The binder covered a surface of the C40 family peptidase from Membranihabitans made of several loops, two strand segments and a helical stretch rich in aromatic and basic residues. It was a minibinder of 78 residues that met this surface with two helices.

Target sequence: MTTLLRYIFLFALATTLFHCSPKVKSVGHSKENSNVRQEVVATAYDQVGAPYRYGGASNKGFDCSGLVYYSFVKHNFTLPRTAHDMMNYGKKVDRQKVMPGDLAFFKNVGRKIDHVAIVYKTDKTGVWLLHSTTSKGVVLQSLDESKYWSKRLVQFNRIISDQAL

Starting binder sequence: DDELRAEIREHMRVAVRIARELEEAHRAGRPSPELRRELRQHIVSLRYLIEEAEEEGEDPNDYEEARRTLAEIEQLLA

Here is the predicted structure of the unmutated complex.
Amino acid sequence: MTTLLRYIFLFALATTLFHCSPKVKSVGHSKENSNVRQEVVATAYDQVGAPYRYGGASNKGFDCSGLVYYSFVKHNFTLPRTAHDMMNYGKKVDRQKVMPGDLAFFKNVGRKIDHVAIVYKTDKTGVWLLHSTTSKGVVLQSLDESKYWSKRLVQFNRIISDQAL
Amino acid sequence: DDELRAEIREHMRVAVRIARELEEAHRAGRPSPELRRELRQHIVSLRYLIEEAEEEGEDPNDYEEARRTLAEIEQLLA
């Protein structure tokens, strides 16, 4: 958003040239408006409605870590394929500092980490998850309104660091 | 827990479907190690989730049919 306003010229007087030139800056600012976190989250969000598929990591179906793997690898991040191994990547993040693109880890059906979700957003109702579940496939779901997932939550990790910030 | 019961129901539905696919594959002479492994994972998940439901106070009798179906599927895998 923004703008700018602007500008000059040579002269030019002006005119004109600038003309400013409808073609303008929209392209030149695409990378400044891009946020790798938002790009990863958008990639995962585009898969909402895809079915659950054991071992799946494509738009024909995903398991939980397959959705995470697909979304991150598409943006040049390296992650292992299983939720259990993904927990060893990045840094642990306190729940109140969680941001879009962070990962949430769960003990779903056992004593080991066997489920992972992408944080879509946080708002006054809590944390929202993008994940593929056996019962619903890829869905956007409130963590705080789900007794099932809230009970199973273990921790959050940040894979995409706050570089240069 | 409605979400716990939904997870159990869906795992059961998928397990029954895979078991039927395995029976057909067996009759056609084409074993499927991948389907057998997937089916075993659904069975493990079901036993864990049903145990959790009972520990949370649900009546064990509500899962008796599910257990009979699991036992039949386990015999298929044996």

All structures and binding effects described here were inferred by computation, not observed in experiments. Each trial made one or two replacements in the parent sequence, the best design up to that point, and was compared with it.

## Trial 1: E7Q

In the binder's first helix, E7 hydrogen-bonded to target S135 and packed against target Y148. With E7Q, predicted binding was greatly reduced. The glutamine bonded to target N108 and T134 instead, the binder shifted, and its E3 lost links to target K136, Q141 and S146. The carboxylate probably helped hold this helix in register.

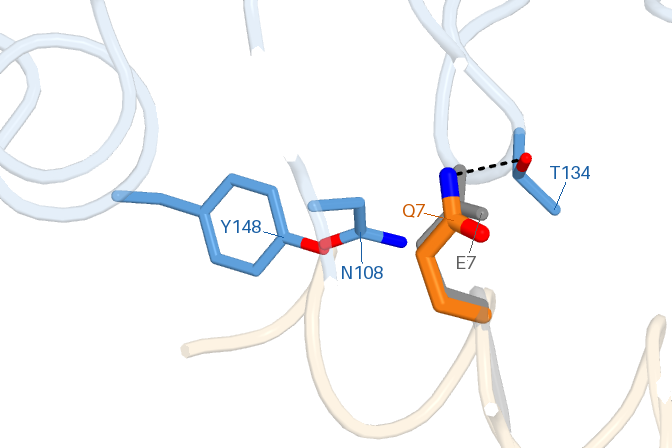
E7Q near target N108, T134 and Y148 (blue), with the old side chain gray, the new one orange and the old binder laid onto the new pose. These views use one predicted model apiece and draw its polar contacts as dashes; the text counts only contacts that most of the models share.

## Trial 2: E38R

E38R reversed a charge in the binder's second helix, where the glutamate rested against target Y54. The predicted effect was negative. Arginine rested against the same tyrosine, so the contacts did not explain the loss.

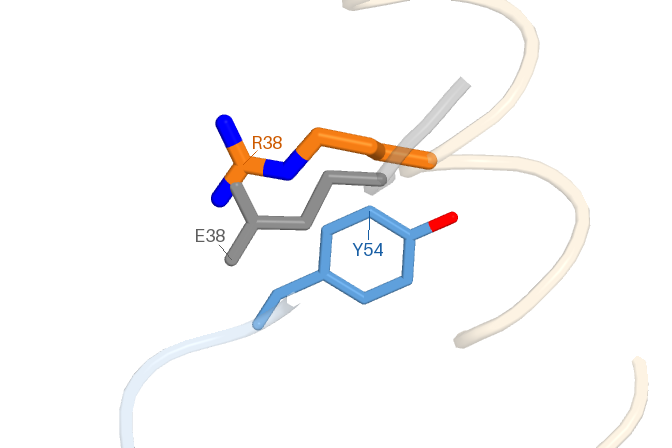
E38R beside target Y54.

## Trial 3: Q41H

One turn along, binder Q41 both packed against target Y54 and hydrogen-bonded to it. Q41H was predicted to improve binding greatly, and it entered the parent sequence. Histidine kept the packing without the hydrogen bond, while the pose shifted and binder E7 gained a bond to the backbone of target S135. A flat ring may have suited the tyrosine better, helping to seat both helices.

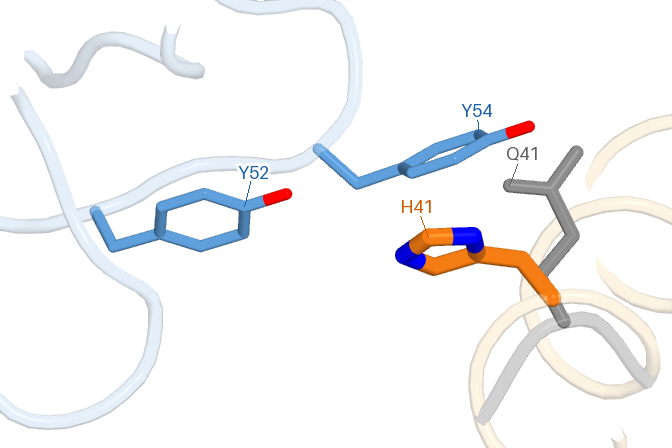
Q41H with target Y52 and Y54.

## Trial 4: E10A+S45A

Binder E10, in the first helix, lay against target T134 and S135, and binder S45, in the second, against target V109. Predicted binding was improved by E10A+S45A, and both replacements were carried forward. The alanines kept those contacts, the pose moved, and binder H11 gained a hydrogen bond to target T134. Small, helix-favoring side chains plausibly allowed a closer fit, though neither replacement could be credited alone.

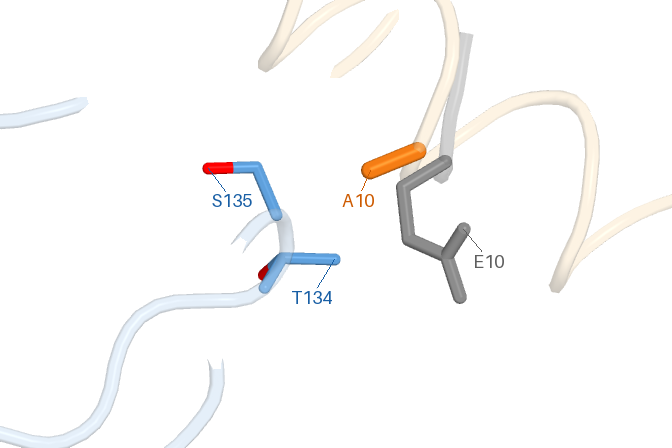
E10A against target T134 and S135.

## Trial 5: L4G+Y48K

L4G+Y48K replaced a first-helix leucine that touched target Y148 and a second-helix tyrosine that covered target V109 and G110. The pair was predicted to impair binding. Glycine hardly reached Y148, and lysine retained only V109. Lost packing at either site could have been responsible, as could glycine's tendency to loosen a helix.

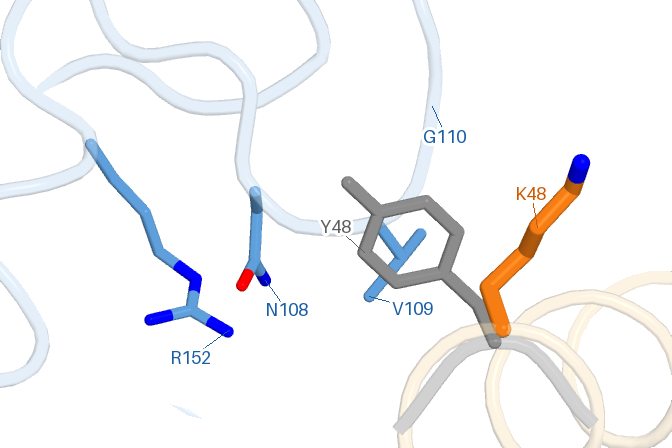
Y48K among target N108, V109, G110 and R152.

## Trial 6: E3K+A45S

Early in the binder's first helix, E3 hydrogen-bonded to target Q141, S146 and W149 and leaned on Y148, while binder A45 touched target V109. E3K+A45S had a strongly negative predicted effect. The binder could not be placed reliably, leaving no new contacts to interpret. Because earlier designs had accommodated serine at position 45, the lysine was the likelier cause.

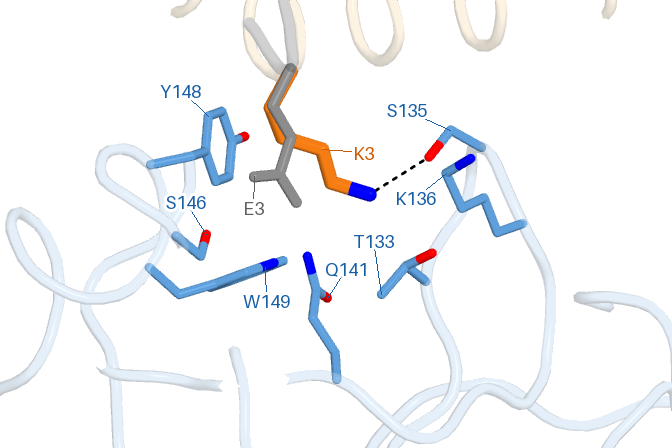
E3K with nearby target residues, including K136, Q141, S146, Y148 and W149.

## Trial 7: E7F+H41M

E7F+H41M changed the binder glutamate that engaged target S135 and Y148, along with the histidine against target Y54. Predicted binding was sharply reduced. Phenylalanine touched target T133, S135, Y148 and W149 but made no hydrogen bond, and binder E3 lost its bond to W149. Methionine stayed against Y54. The wider nonpolar contact apparently could not make up for losing the carboxylate, the histidine ring or both.

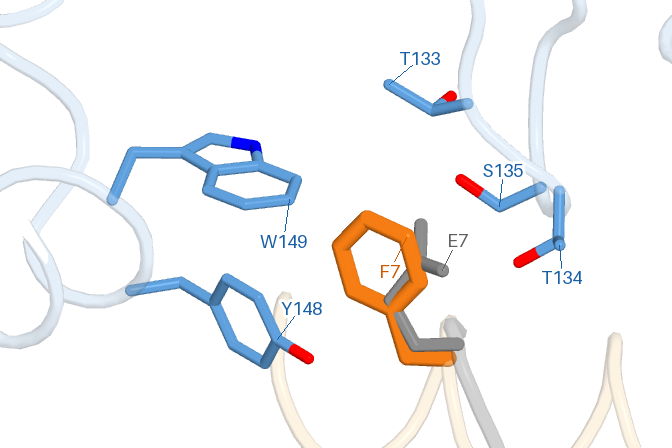
E7F among target T133, T134, S135, Y148 and W149.

## Trial 8: R36A

R36, in the binder's second helix, had no lasting contact with the target. R36A left predicted binding essentially unchanged and was not kept. Alanine made no lasting contact either, as expected for a position outside the interface.

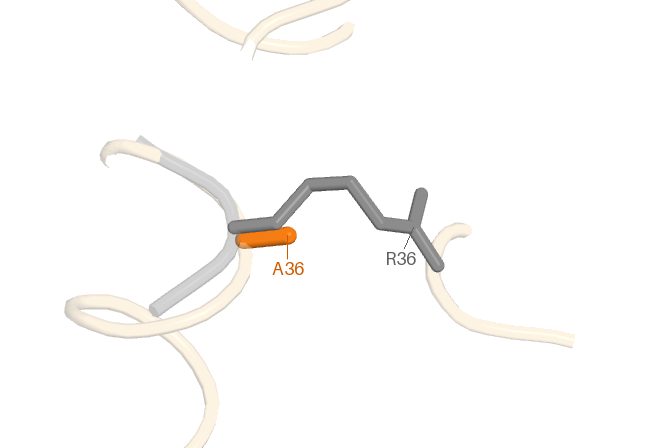
R36A, with no target residue close enough to draw.

## Trial 9: R37Y+A45M

In the same helix, binder R37 grazed target Y54, and binder A45 sat against target V109. R37Y+A45M was predicted to impair binding severely. The tyrosine found no stable partner. Methionine reached target N108 as well as V109, but binder Y48 lost contact with target G110, and binder L49 with V109. Bulk at position 45 may have propped the helix away from this loop, although A45M was not tested alone.

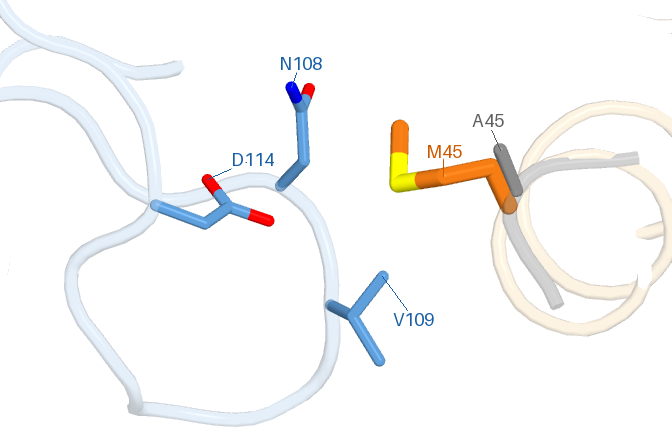
A45M near target N108, V109 and D114.

## Trial 10: E3K

On its own, E3K replaced the binder glutamate that bonded to target Q141, S146 and W149 and touched Y148. The predicted effect was strongly negative. Lysine lay against Y148 and W149 without those bonds, bringing its positive charge close to target K136. Repulsion was a likely reason, and this replacement could have accounted for the loss in trial 6.

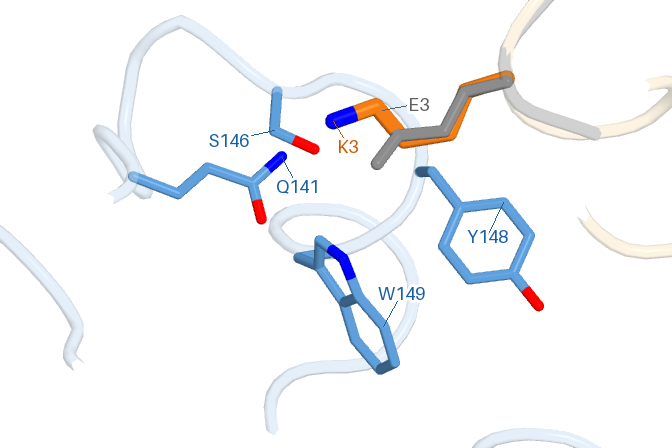
E3K near target Q141, S146, Y148 and W149, with the old binder laid onto the new pose.

## Trial 11: A6Q

A6Q lengthened a side chain in the binder's first helix that only brushed target S135. Predicted binding stayed about the same, so the parent sequence was retained. Glutamine made glancing contact with target S135 and K136, seemingly too little to matter.

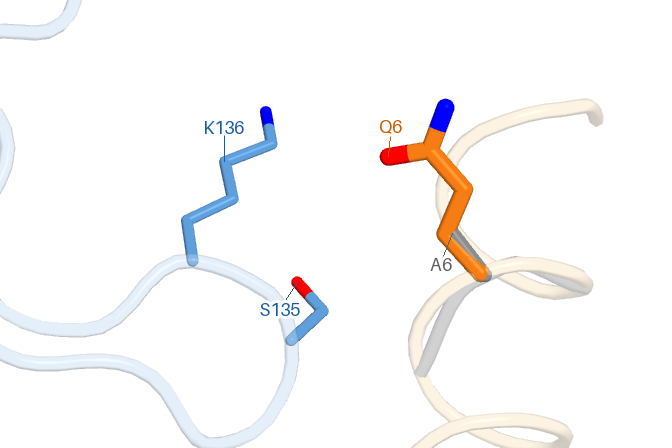
A6Q beside target S135 and K136.

## Trial 12: A78Q

The binder's C-terminal residue, A78, lay in a loop with no persistent target contact. The predicted effect of A78Q was neutral, and it was set aside. Glutamine also failed to engage the target, presumably because it was too far away.

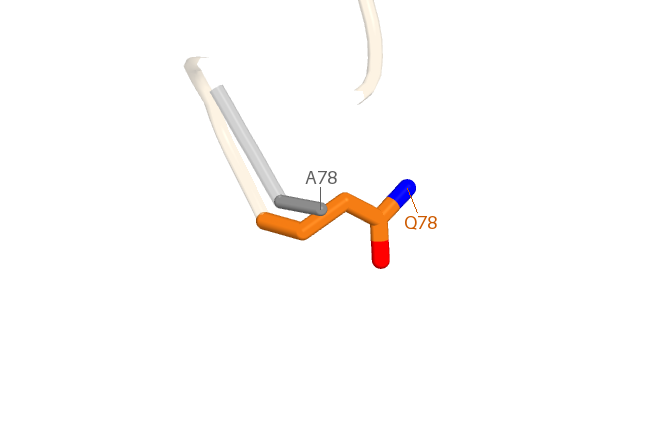
A78Q, with no target residue near enough to show.

## Trial 13: D1A+E3I

D1A+E3I removed two acidic side chains from the binder. D1, at the N terminus, skimmed target K147 and Y148, while E3 touched Y148 and bonded to target Q141, S146 and W149. Predicted binding was roughly unchanged, and the pair was not adopted. Alanine had no regular contact, and isoleucine kept only the packing against Y148. Unless D1A offset a loss, the hydrogen bonds of E3 were dispensable, which supported charge repulsion as the problem with lysine.

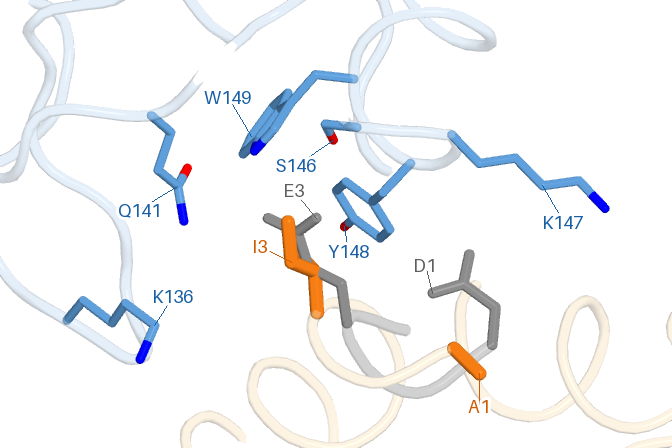
D1A+E3I with target K136, Q141, S146, K147, Y148 and W149.

## Trial 14: E7T+A10Q

Binder E7 bonded to target S135 and touched Y148, and binder A10 fitted against target T134 and S135. E7T+A10Q brought a large reduction in predicted binding. Both new residues kept the packing, but threonine lacked the bond to S135, and binder H11 lost its bond to T134. Threonine may have been too short, and glutamine may have undone the fit that alanine allowed; their effects were not separated.

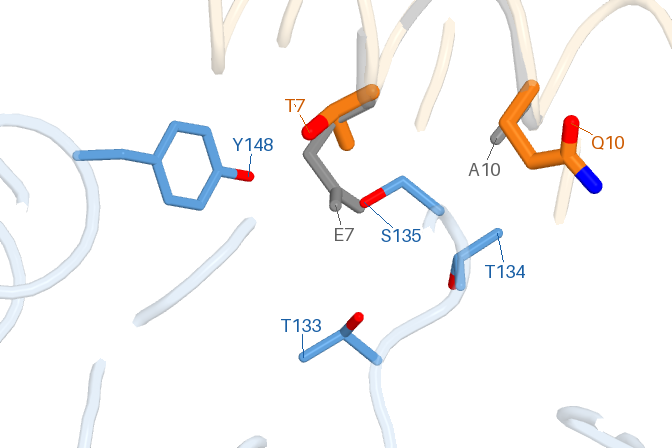
E7T+A10Q near target T133, T134, S135 and Y148.

## Trial 15: E38T+L49R

In the binder's second helix, E38 met target Y54, and L49 nestled against target V109 and Y148. E38T+L49R was predicted to impair binding greatly. Threonine still touched Y54. Arginine traded the leucine's packing for a salt bridge to target D114 and a hydrogen bond to Y148, and came close to the positive target R152. Repulsion and lost nonpolar contact probably outweighed the new bonds, though E38T may have contributed.

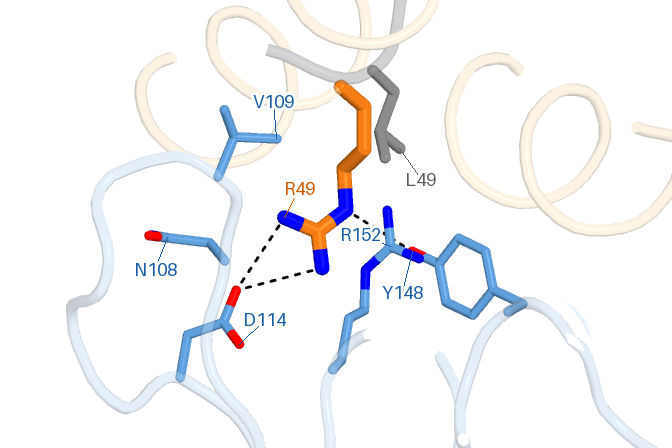
L49R among target N108, V109, D114, Y148 and R152.

## Trial 16: E3D

E3D shortened the acidic binder side chain that contacted target Q141, S146, Y148 and W149. There was no appreciable change in predicted binding, and the parent sequence kept E3. Aspartate lost the bond to W149, preserved the other contacts and formed a salt bridge with target K136. The exact pattern of bonds here again seemed to matter little.

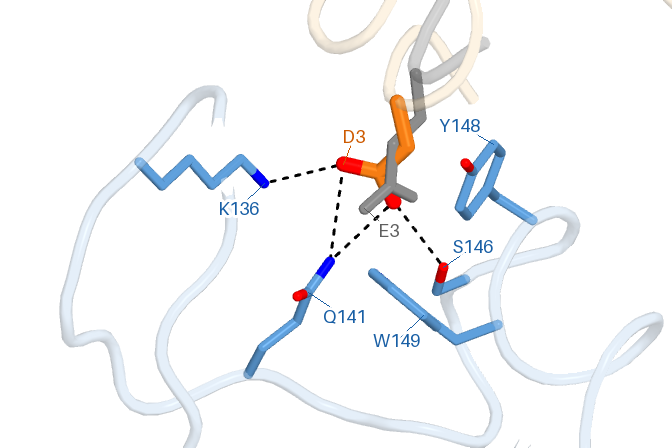
E3D with target K136, Q141, S146, Y148 and W149.

## Trial 17: R37K

R37K exchanged one basic residue for another in the binder's second helix, where arginine just reached target Y54. Predicted binding was effectively unchanged, and the replacement was not retained. Lysine's contact was equally faint, consistent with a position on the rim of the interface.

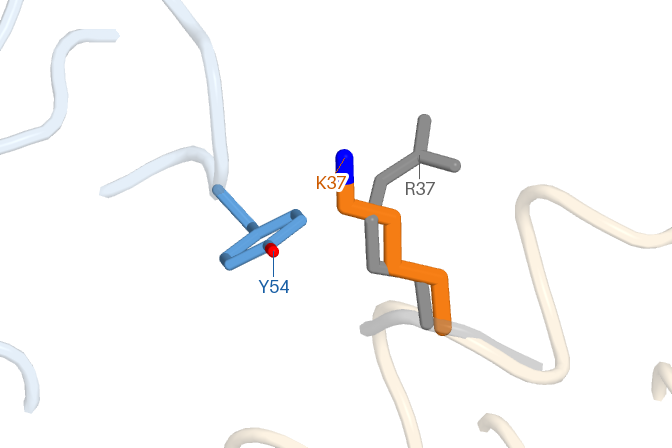
R37K near target Y54.

## The resulting design

The best design overall carried Q41H+E10A+S45A. Its predicted binding was greatly improved over the start, and its interface was modelled with confidence.

Final binder sequence: DDELRAEIRAHMRVAVRIARELEEAHRAGRPSPELRRELRHHIVALRYLIEEAEEEGEDPNDYEEARRTLAEIEQLLA

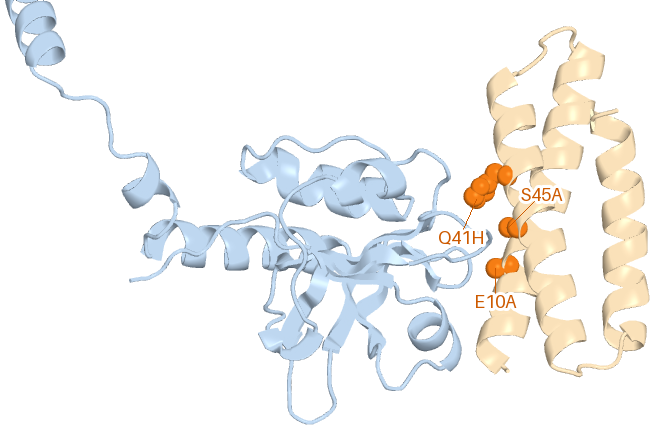
The final complex, with the target pale blue, the binder pale orange and the side chains that differ from the start as orange spheres.

On the binder's first helix, the predictions favored glutamate at position 7, bonded to target S135, with L4 against target Y148 and H11 bonded to target T134. Every variant lacking E7 fared much worse. Position 3 accepted either acidic residue, or isoleucine alongside D1A, but not lysine near target K136.

On the second helix, they favored histidine at 41 and glutamate over arginine at 38, both against target Y54. Binder Y48 and L49 supplied aromatic and nonpolar packing around target V109, and paired replacements that put a positive charge at either position reduced predicted binding. Binder E52 and E56 formed salt bridges to the target's K151 and R152 patch but were never varied. Across the two helices, the predictions favored alanines together at 10 and 45, and argued against larger side chains that could disturb the neighboring contacts.